The target was the pyrroloquinoline quinone biosynthesis peptide chaperone PqqD from Burkholderiaceae.

Target sequence: MTPPLLDSIPSDLPRSRPLLRSTFHVQWDGTQGAFLLRSPTETIKLNPSAGEILSRCDGTRELDEIIDELEDLFSTSAVAADVYRFIDHARQRGWLD

Starting minibinder sequence: DEELFEKVKGNITDEQIEKIISDESPKNWYEYYRKLGYSDKEAAAEAYLAVIESFKKAIFIIQ

Here is the predicted structure of the unmutated complex.
């Protein structure tokens, strides 16, 4: 029923602008050395890359831009497929709009 | 991987450490490992590898 928007076209994943749902936020916990995904009902300790990806899902960056940032910040390459796979799973879990 | 860690640690330069502490994300990891007692090169290597090696496991979102 909802008309297509740029963010609602799943077949164009690299150009999507993933947005963490407003009930969640990502927080760095320096005591545990991990990112936490927090909501009113739960706190989830994130895998390091999941935390780095989700903390950038603010609706203002295309997924390819997020990938480029991460590759630059961590001096790595060829992580695009892993990031796409993660975003697909995060949407399935209901974490992203 | 211990072999990958030693290789990465051996190639860390002072310039890379300065870059790490100037960027918020790598800095988070670096500072954590420094508090655990790692040297500057060990903490830098761990900061990169903690994230790099976890990309294949990103769908397992809990450590």
């Amino acid at each position: 029923m909802t008309p297509p928007l740029l963010d609602s076209i799943p077949s164009d994943l690299p150009r999507s602008r993933p947005l963490l749902r407003s009930t969640f936020h990502v927080q760095w916990d320096g005591t545990q050395g991990a990112f936490l995904l927090r909501s009113p009902t739960e706190t989830i300790k994130l895998n390091p890359s999941a935390g780095e990806i989700l903390s950038r899902c603010d609706g203002t960056r295309e997924l390819d831009e997020i990938i480029d940032e991460l590759e630059d910040l961590f001096s790595t390459s060829a992580v695009a497929a892993d990031v796409y796979r993660f975003i697909d799973h995060a949407r399935q879990r209901g974490w992203l709009d | 991987d211990e072999e990958l860690f030693e290789k990465v640690k051996g190639n860390i330069t002072d310039e890379q450490i300065e870059k790490i502490i100037s960027d918020e994300s790598p800095k988070n990891w670096y500072e954590y490992y420094r508090k655990l007692g790692y040297s500057d090169k060990e903490a830098a290597a761990e900061a990169y590898l903690a994230v790099i090696e976890s990309f294949k496991k990103a769908i397992f979102i809990i450590q």

All effects on binding were estimated from computed structures, and neither the structures nor the effects were tested experimentally.

## Round 1: Y48H

Y48H in the binder was expected to lower affinity for the target. Both rings, projecting from helix 4, lay against target Phe74, but the smaller, more polar histidine may have been a poorer partner. Contacts also shifted elsewhere, leaving the cause uncertain. The starting design remained the baseline.

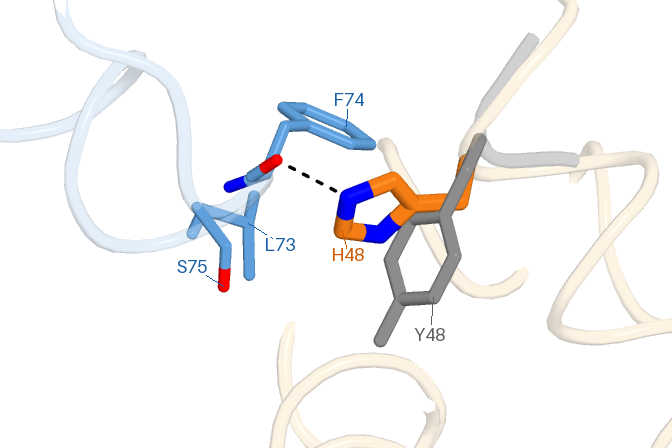
Y48H beside target Leu73, Phe74 and Ser75, with the old side chain in gray, the new one in orange and target residues in blue. Only one of the repeated predictions is pictured each time, with dashes for its possible hydrogen bonds; the discussion ignores those that don't recur across predictions.

## Round 2: Y32W+S54G+A58Q

Y32W+S54G+A58Q impaired predicted binding and was dropped. Binder Ser54, in helix 4, had rested on target Pro48 and hydrogen-bonded to Ser49, whereas glycine, with no hydroxyl, only grazed this site. In helix 3, Trp32 extended its contacts to target Gly30 and Thr31, while Gln58 in the C-terminal loop lost alanine's contact with target Phe86. The missing serine bonds were a plausible cause, though not isolated here.

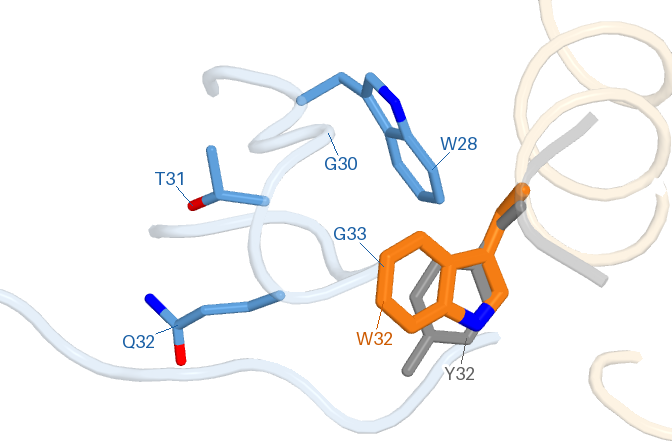
Y32W beside target Trp28 and Gly30 to Gly33.

## Round 3: P26A+N28L+I59P

Variant P26A+N28L+I59P gave a predicted affinity gain and became the baseline. In binder helix 3, Ala26 kept contact with target Leu73 but not Phe74. Leu28 reached target Phe35 as well as Trp28, an aromatic pair that may have suited leucine better than polar asparagine. In the loop, Pro59 gave up isoleucine's contacts with target Arg85 and His89. Binder Asp23 also gained a salt bridge to target Arg56, although it approached the like-charged Glu52. No single substitution could be credited.

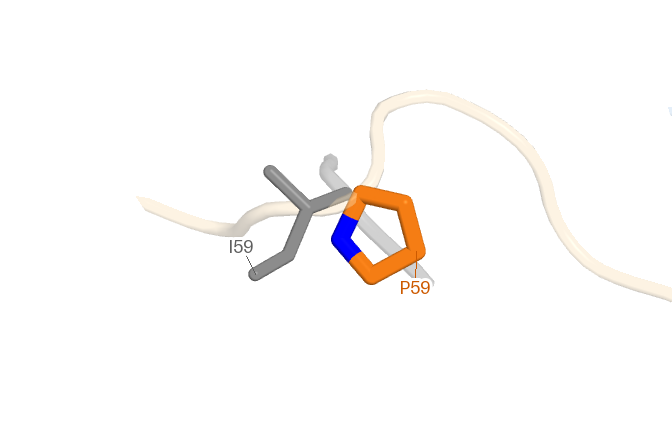
I59P, with the old binder overlaid on the new pose and no target residue near enough to draw.

## Round 4: Q16M+S54D+F60M

Q16M+S54D+F60M was expected to lower affinity sharply and was discarded. The complex could not be modeled reliably. In the baseline, binder Gln16 in helix 2 hydrogen-bonded to target Ser75, and binder Phe60 lay against target Phe86 and His89. Beyond altering these, the variant put a charge at the closely packed Ser54 position, where shedding water may have been costly.

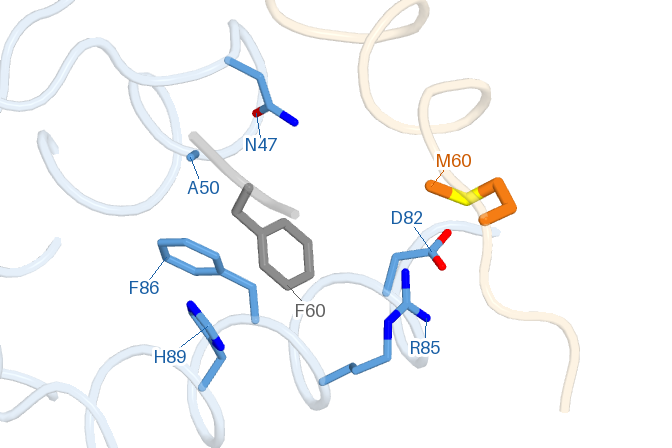
F60M overlaid on the baseline pose, near target Asn47, Phe86 and His89.

## Round 5: I20E+A26G+Y32W

I20E+A26G+Y32W severely impaired predicted binding and was not kept. No dependable pose emerged. Binder Ala26 and, marginally, Ile20 had touched target Leu73, so glycine and glutamate probably offered it less nonpolar surface. Glycine may also have loosened helix 3, which held Tyr32 against target Trp28 and the adjoining loop.

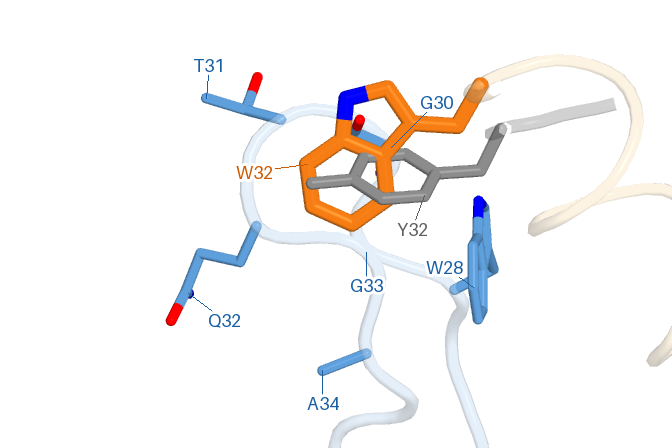
Y32W overlaid on the baseline pose, beside target Trp28 and Gly30 to Ala34.

## Round 6: F60K

Variant F60K produced a predicted affinity gain and was carried forward. This binder loop position lost its ring contacts with target Phe86 and His89, but kept its backbone pairing with target Asn47 and added a further main-chain hydrogen bond to it. Binder Ser54 gained a side-chain bond to the same asparagine, and both Ser54 and Pro59 settled against target Ser49. The benefit therefore seemed to come from how the loop was seated, since lysine formed no salt bridge.

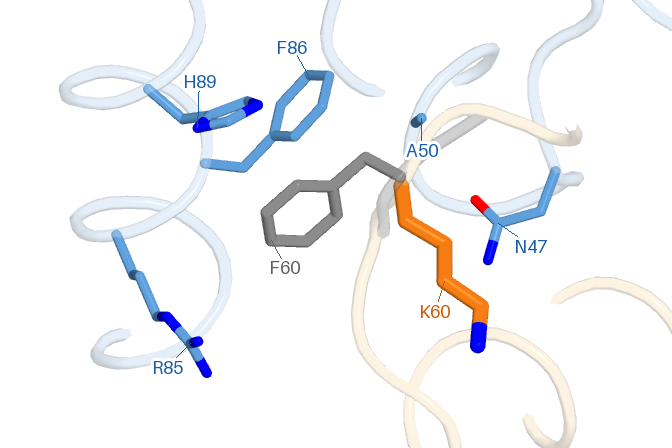
F60K among target Asn47, Ala50, Arg85, Phe86 and His89.

## Round 7: S54G

S54G in the binder was expected to lower affinity greatly, so serine stayed. Glycine made a main-chain bond to target Ser49 but could not replace the hydroxyl's bonds to Asn47 and Ser49 or the contact with Pro48. Binder Ala58 and Pro59 also lost contacts, suggesting that the serine both anchored helix 4 and positioned the following loop.

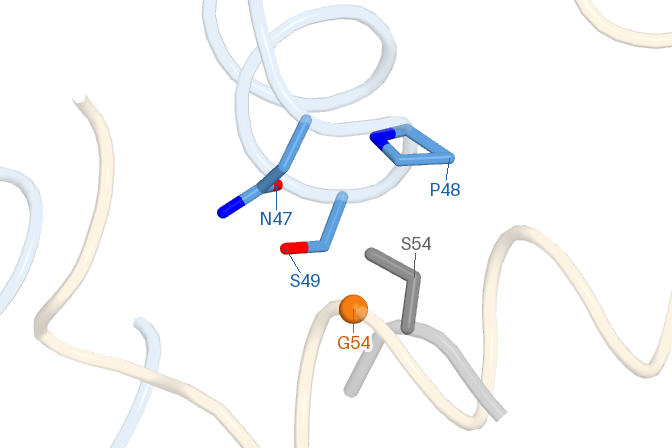
S54G beside target Asn47, Pro48 and Ser49.

## Round 8: I61R

I61R strongly weakened modeled binding and was rejected. Ile61, in the binder's terminal loop, had nestled against target Ile44 and Trp95. The variant could not be placed with confidence, but a long, charged side chain was probably a poor match for this hydrophobic patch, especially with target Arg93 nearby.

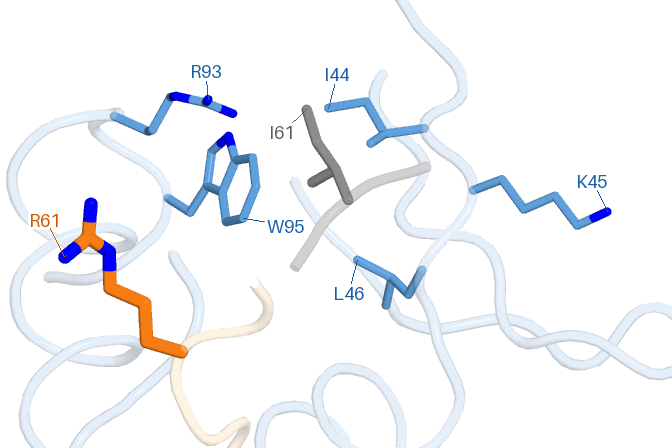
I61R overlaid on the baseline pose, near target Ile44, Arg93 and Trp95.

## Round 9: Y32Q+A47F+I52M

Variant Y32Q+A47F+I52M showed a predicted affinity loss, and the baseline stood. Binder Gln32 hydrogen-bonded to the backbone of target Gly30 but covered less of that loop than tyrosine had. In helix 4, Phe47 reached target Glu52, Leu73 and Phe74, while Met52 lost isoleucine's hold on target Phe74. The added aromatic contacts apparently did not offset the losses.

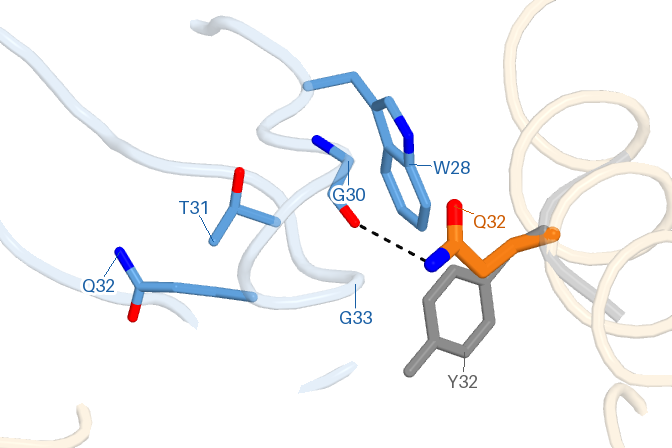
Y32Q beside target Trp28 and Gly30 to Gly33.

## Round 10: S54P

S54P was expected to reduce affinity substantially and was dropped. No reliable complex was obtained. Proline lacks the hydroxyl that had bonded to target Asn47 and Ser49, and it may also have distorted binder helix 4. As with glycine, the result pointed to a need for serine's hydrogen bonds.

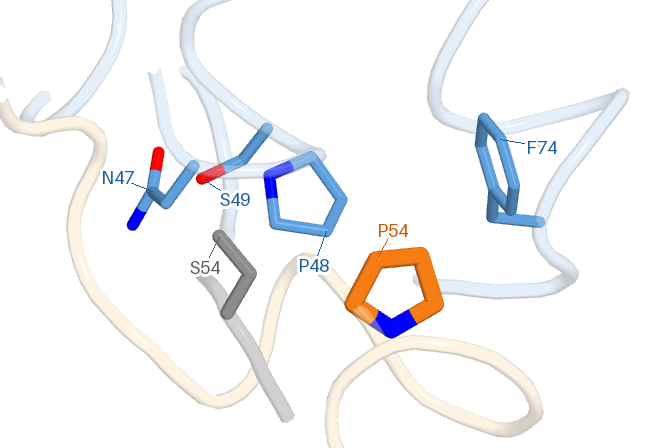
S54P near target Asn47, Pro48, Ser49 and Phe74.

## Round 11: Y48Q+F55R+K60R

Y48Q+F55R+K60R greatly impaired predicted binding and was set aside. The binder's placement became uncertain. Phe55 in helix 4 had contacted target Ser49, Ile53 and Val79, a largely nonpolar site unlikely to welcome arginine. Binder Tyr48 had engaged target Phe74 and Ser75, and binder Lys60 had paired with target Asn47, so those substitutions may also have contributed.

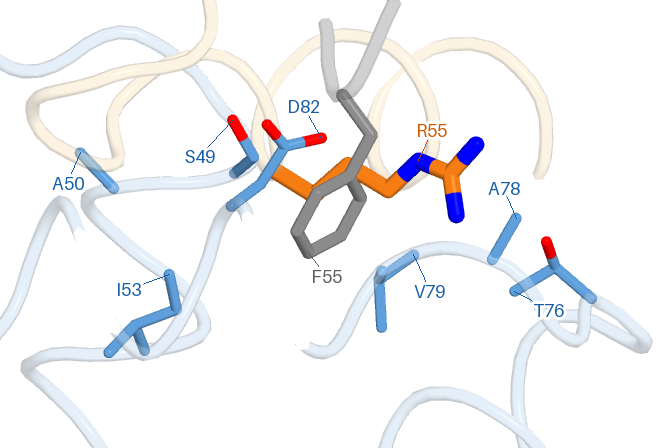
F55R overlaid on the baseline pose, near target Ser49, Ile53, Val79 and Asp82.

## Round 12: A26Y+Y48M+F55Y

Variant A26Y+Y48M+F55Y gave a large predicted affinity loss and was discarded. Without a trustworthy pose, the reasons were tentative. Binder Tyr26 may have crowded target Leu73, Met48 could not reproduce tyrosine's hydrogen bonds to target Phe74 and Ser75, and Tyr55 brought a hydroxyl to the site lined by target Ile53 and Val79.

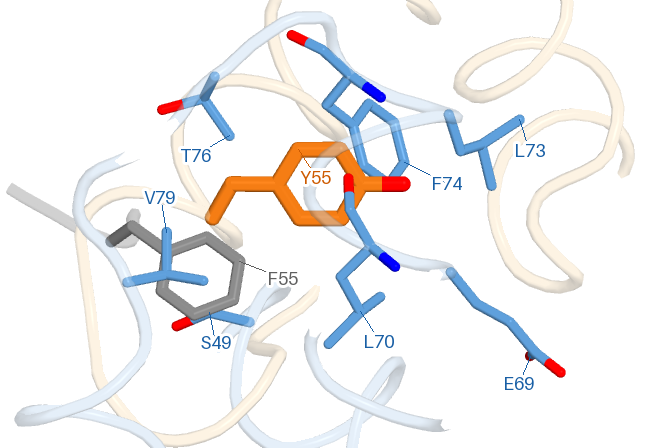
F55Y overlaid on the baseline pose, near target Ser49, Leu70, Phe74 and Val79.

## Round 13: L28N+P59E+K60W

L28N+P59E+K60W in the binder was expected to leave affinity about the same, and the baseline was retained. Asn28 lost contact with target Phe35, and Glu59 traded proline's broad packing for a main-chain bond to target Asn47. Trp60 preserved the backbone pairing with that residue while covering target Ala50, Arg85, Phe86 and His89, perhaps compensating for the missing proline.

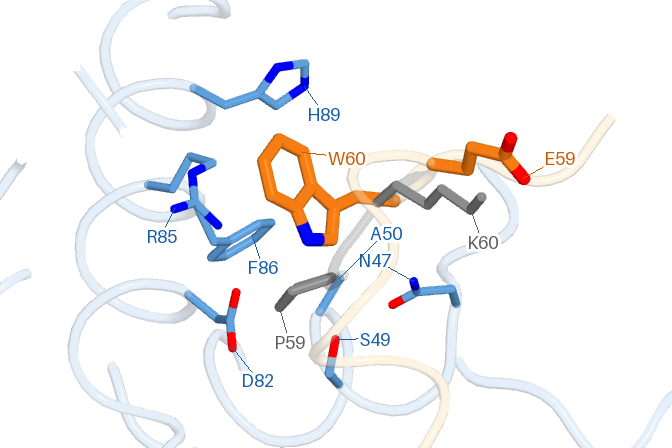
K60W and P59E near target Asn47, Ala50, Arg85, Phe86 and His89.

## Round 14: A58Y

A58Y weakened computed binding and was not adopted. Binder Ala58 had made a main-chain hydrogen bond to target Asn47, which tyrosine only brushed. Binder Ser54 also lost its bond to that asparagine, and Pro59 left target Ser49 and Ala50, suggesting that the bulky ring displaced the loop.

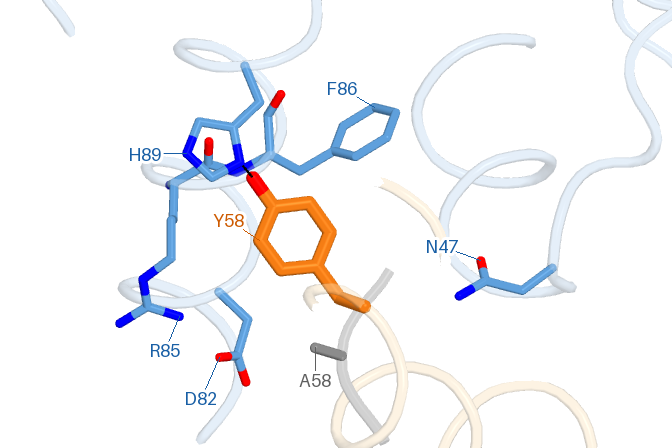
A58Y near target Asn47, Asp82, Arg85, Phe86 and His89.

## Round 15: Q16G+L28M+K60L

Variant Q16G+L28M+K60L showed a predicted affinity loss and was dropped. Binder Met28 preserved leucine's contacts, but Gly16 lost the hydrogen bond to target Ser75, and Leu60 lost the backbone bonds to target Asn47. Binder Ile61 and Ile62 also stopped packing against target Ile44 and Lys45, respectively, consistent with a loosened tail.

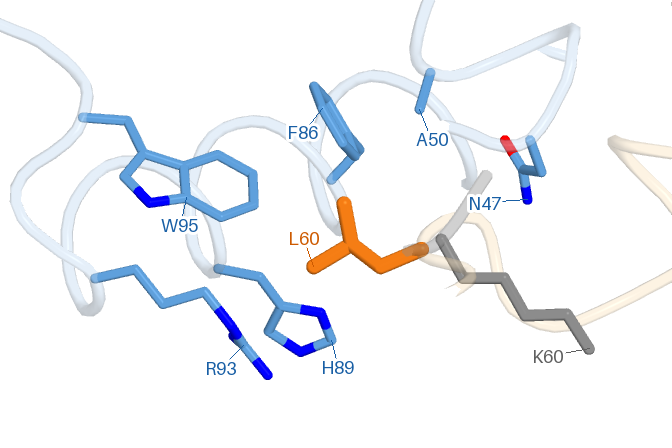
K60L near target Asn47, Ala50, Phe86 and His89.

## Round 16: K19I+Y32Q+I62D

K19I+Y32Q+I62D was expected to lower affinity sharply and was rejected. In binder helix 2, Ile19 exchanged a salt bridge with target Asp72 for contact with Leu73. Binder Gln32 again bonded to target Gly30 but lost contact with target Gln32. Ile62 in the tail had paired with the backbone of target Lys45 and lain along Lys45 to Asn47, whereas aspartate scarcely reached that stretch. Losing both the salt bridge and the tail pairing may explain the size of the effect.

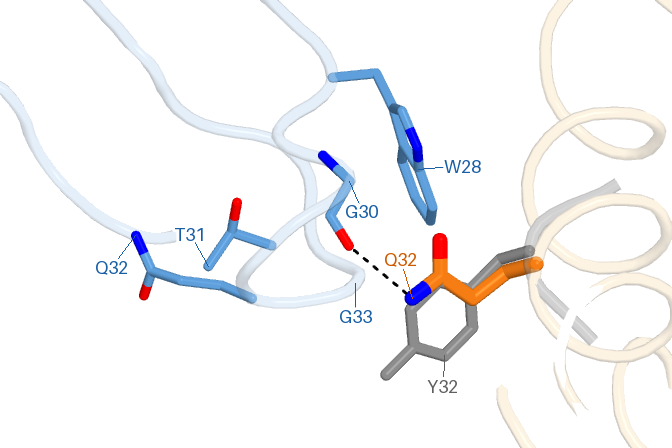
Y32Q near target Trp28, Gly30, Gln32 and Gly33.

## Round 17: K9L+W29M+Y48T

K9L+W29M+Y48T improved predicted binding and became the baseline. Binder position 9, in helix 1, made no stable target contact before or after. Met29 in helix 3 stayed against target Trp28 and Phe35, left Gly33 and Pro48, and packed against Glu52 instead of hydrogen-bonding to it. Binder Thr48 still touched target Phe74, without tyrosine's hydrogen bonds.

Meanwhile, binder Ala26 gained a main-chain bond to target Glu52 and contact with Phe74, and binder Gln16 lost its bond to target Ser75 but gained one to the Leu73 backbone. The smaller side chains may have let the helices seat better, but the contacts did not clearly explain the gain or single out a substitution.

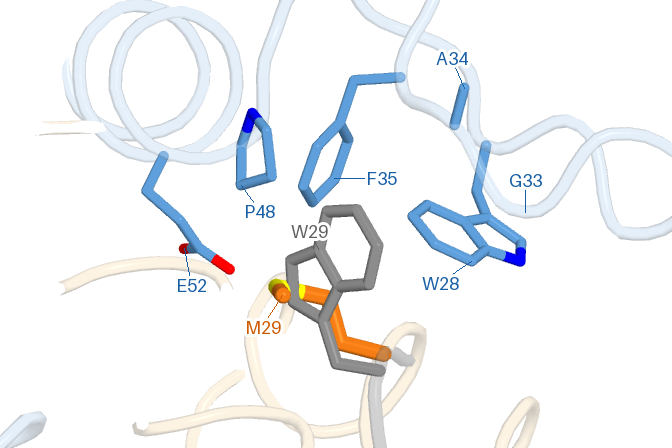
W29M among target Trp28, Gly33, Phe35, Pro48 and Glu52.

## Round 18: I52P+F55Y+K60E

Variant I52P+F55Y+K60E gave a large predicted affinity loss and was discarded. It yielded no credible binding mode. Proline probably disrupted binder helix 4 where Ile52 had met target Thr76, and Tyr55 again added polarity at a mostly hydrophobic site. Glu60 reversed the charge of a residue bonded to target Asn47 through its backbone, with unknown individual effect.

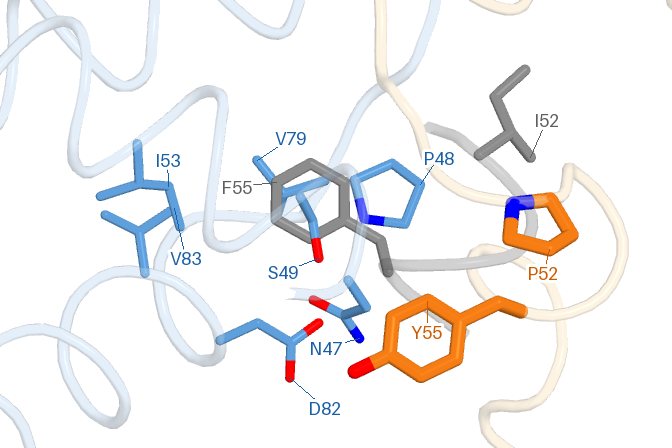
F55Y and I52P overlaid on the baseline pose, near target Ser49, Ile53, Val79 and Val83.

## Round 19: S25V+V51I+I62D

S25V+V51I+I62D was expected to lower affinity greatly and was not kept. The modeled pose was unreliable. In binder helix 3, valine removed the Ser25 hydroxyl that had bonded to target Glu52 and Arg56. In helix 4, Ile51 added bulk where valine had met target Phe74, and Asp62 may again have released the tail from target Lys45 to Asn47.

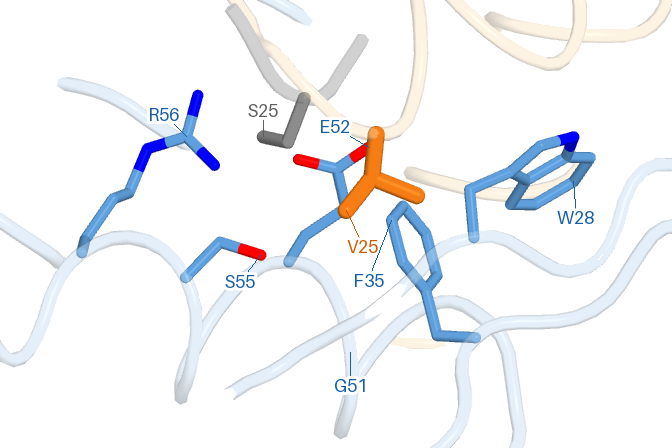
S25V overlaid on the baseline pose, near target Phe35, Glu52 and Arg56.

## Final design

The best design came from round 17 and carried K9L+P26A+N28L+W29M+Y48T+I59P+F60K. It was predicted to bind far better than the starting design, with a confidently modeled interface.

Final sequence: DEELFEKVLGNITDEQIEKIISDESAKLMYEYYRKLGYSDKEAAAEATLAVIESFKKAPKIIQ

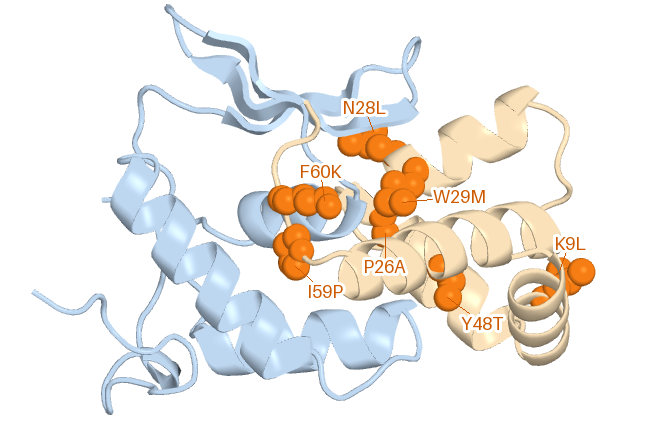
The final complex, with the target in pale blue, the binder in pale orange and substituted side chains as orange spheres.

## What the predictions favored

The clearest preferences came from single substitutions. The predictions favored serine at binder position 54, bonding to target Asn47 and Ser49, and a hydrophobic residue at 61, against target Ile44 and Trp95. Between them, small Ala58 and Lys60 supported main-chain bonds to target Asn47. In the final model, binder Pro59 and Ile62 added packing, and Ile62 extended the backbone pairing to target Lys45.

Evidence elsewhere came mostly from combined substitutions and was less specific. Favored designs kept binder Phe55 against target Ile53 and Val79, and the best placed nonpolar Leu28 and Met29, along with aromatic Tyr32, around target Trp28. Compact Ala26, Thr48 and Val51 surrounded target Phe74. Polar support came from binder Gln16 and Lys19 at target Asp72, and from binder Asp23 and Ser25 at target Arg56.

The predictions disfavored glycine or proline at binder position 54, arginine at 61, tyrosine at 58 and histidine at 48. Combinations that added polarity at 55, put aspartate at 62 or replaced Tyr32 also consistently lowered predicted affinity.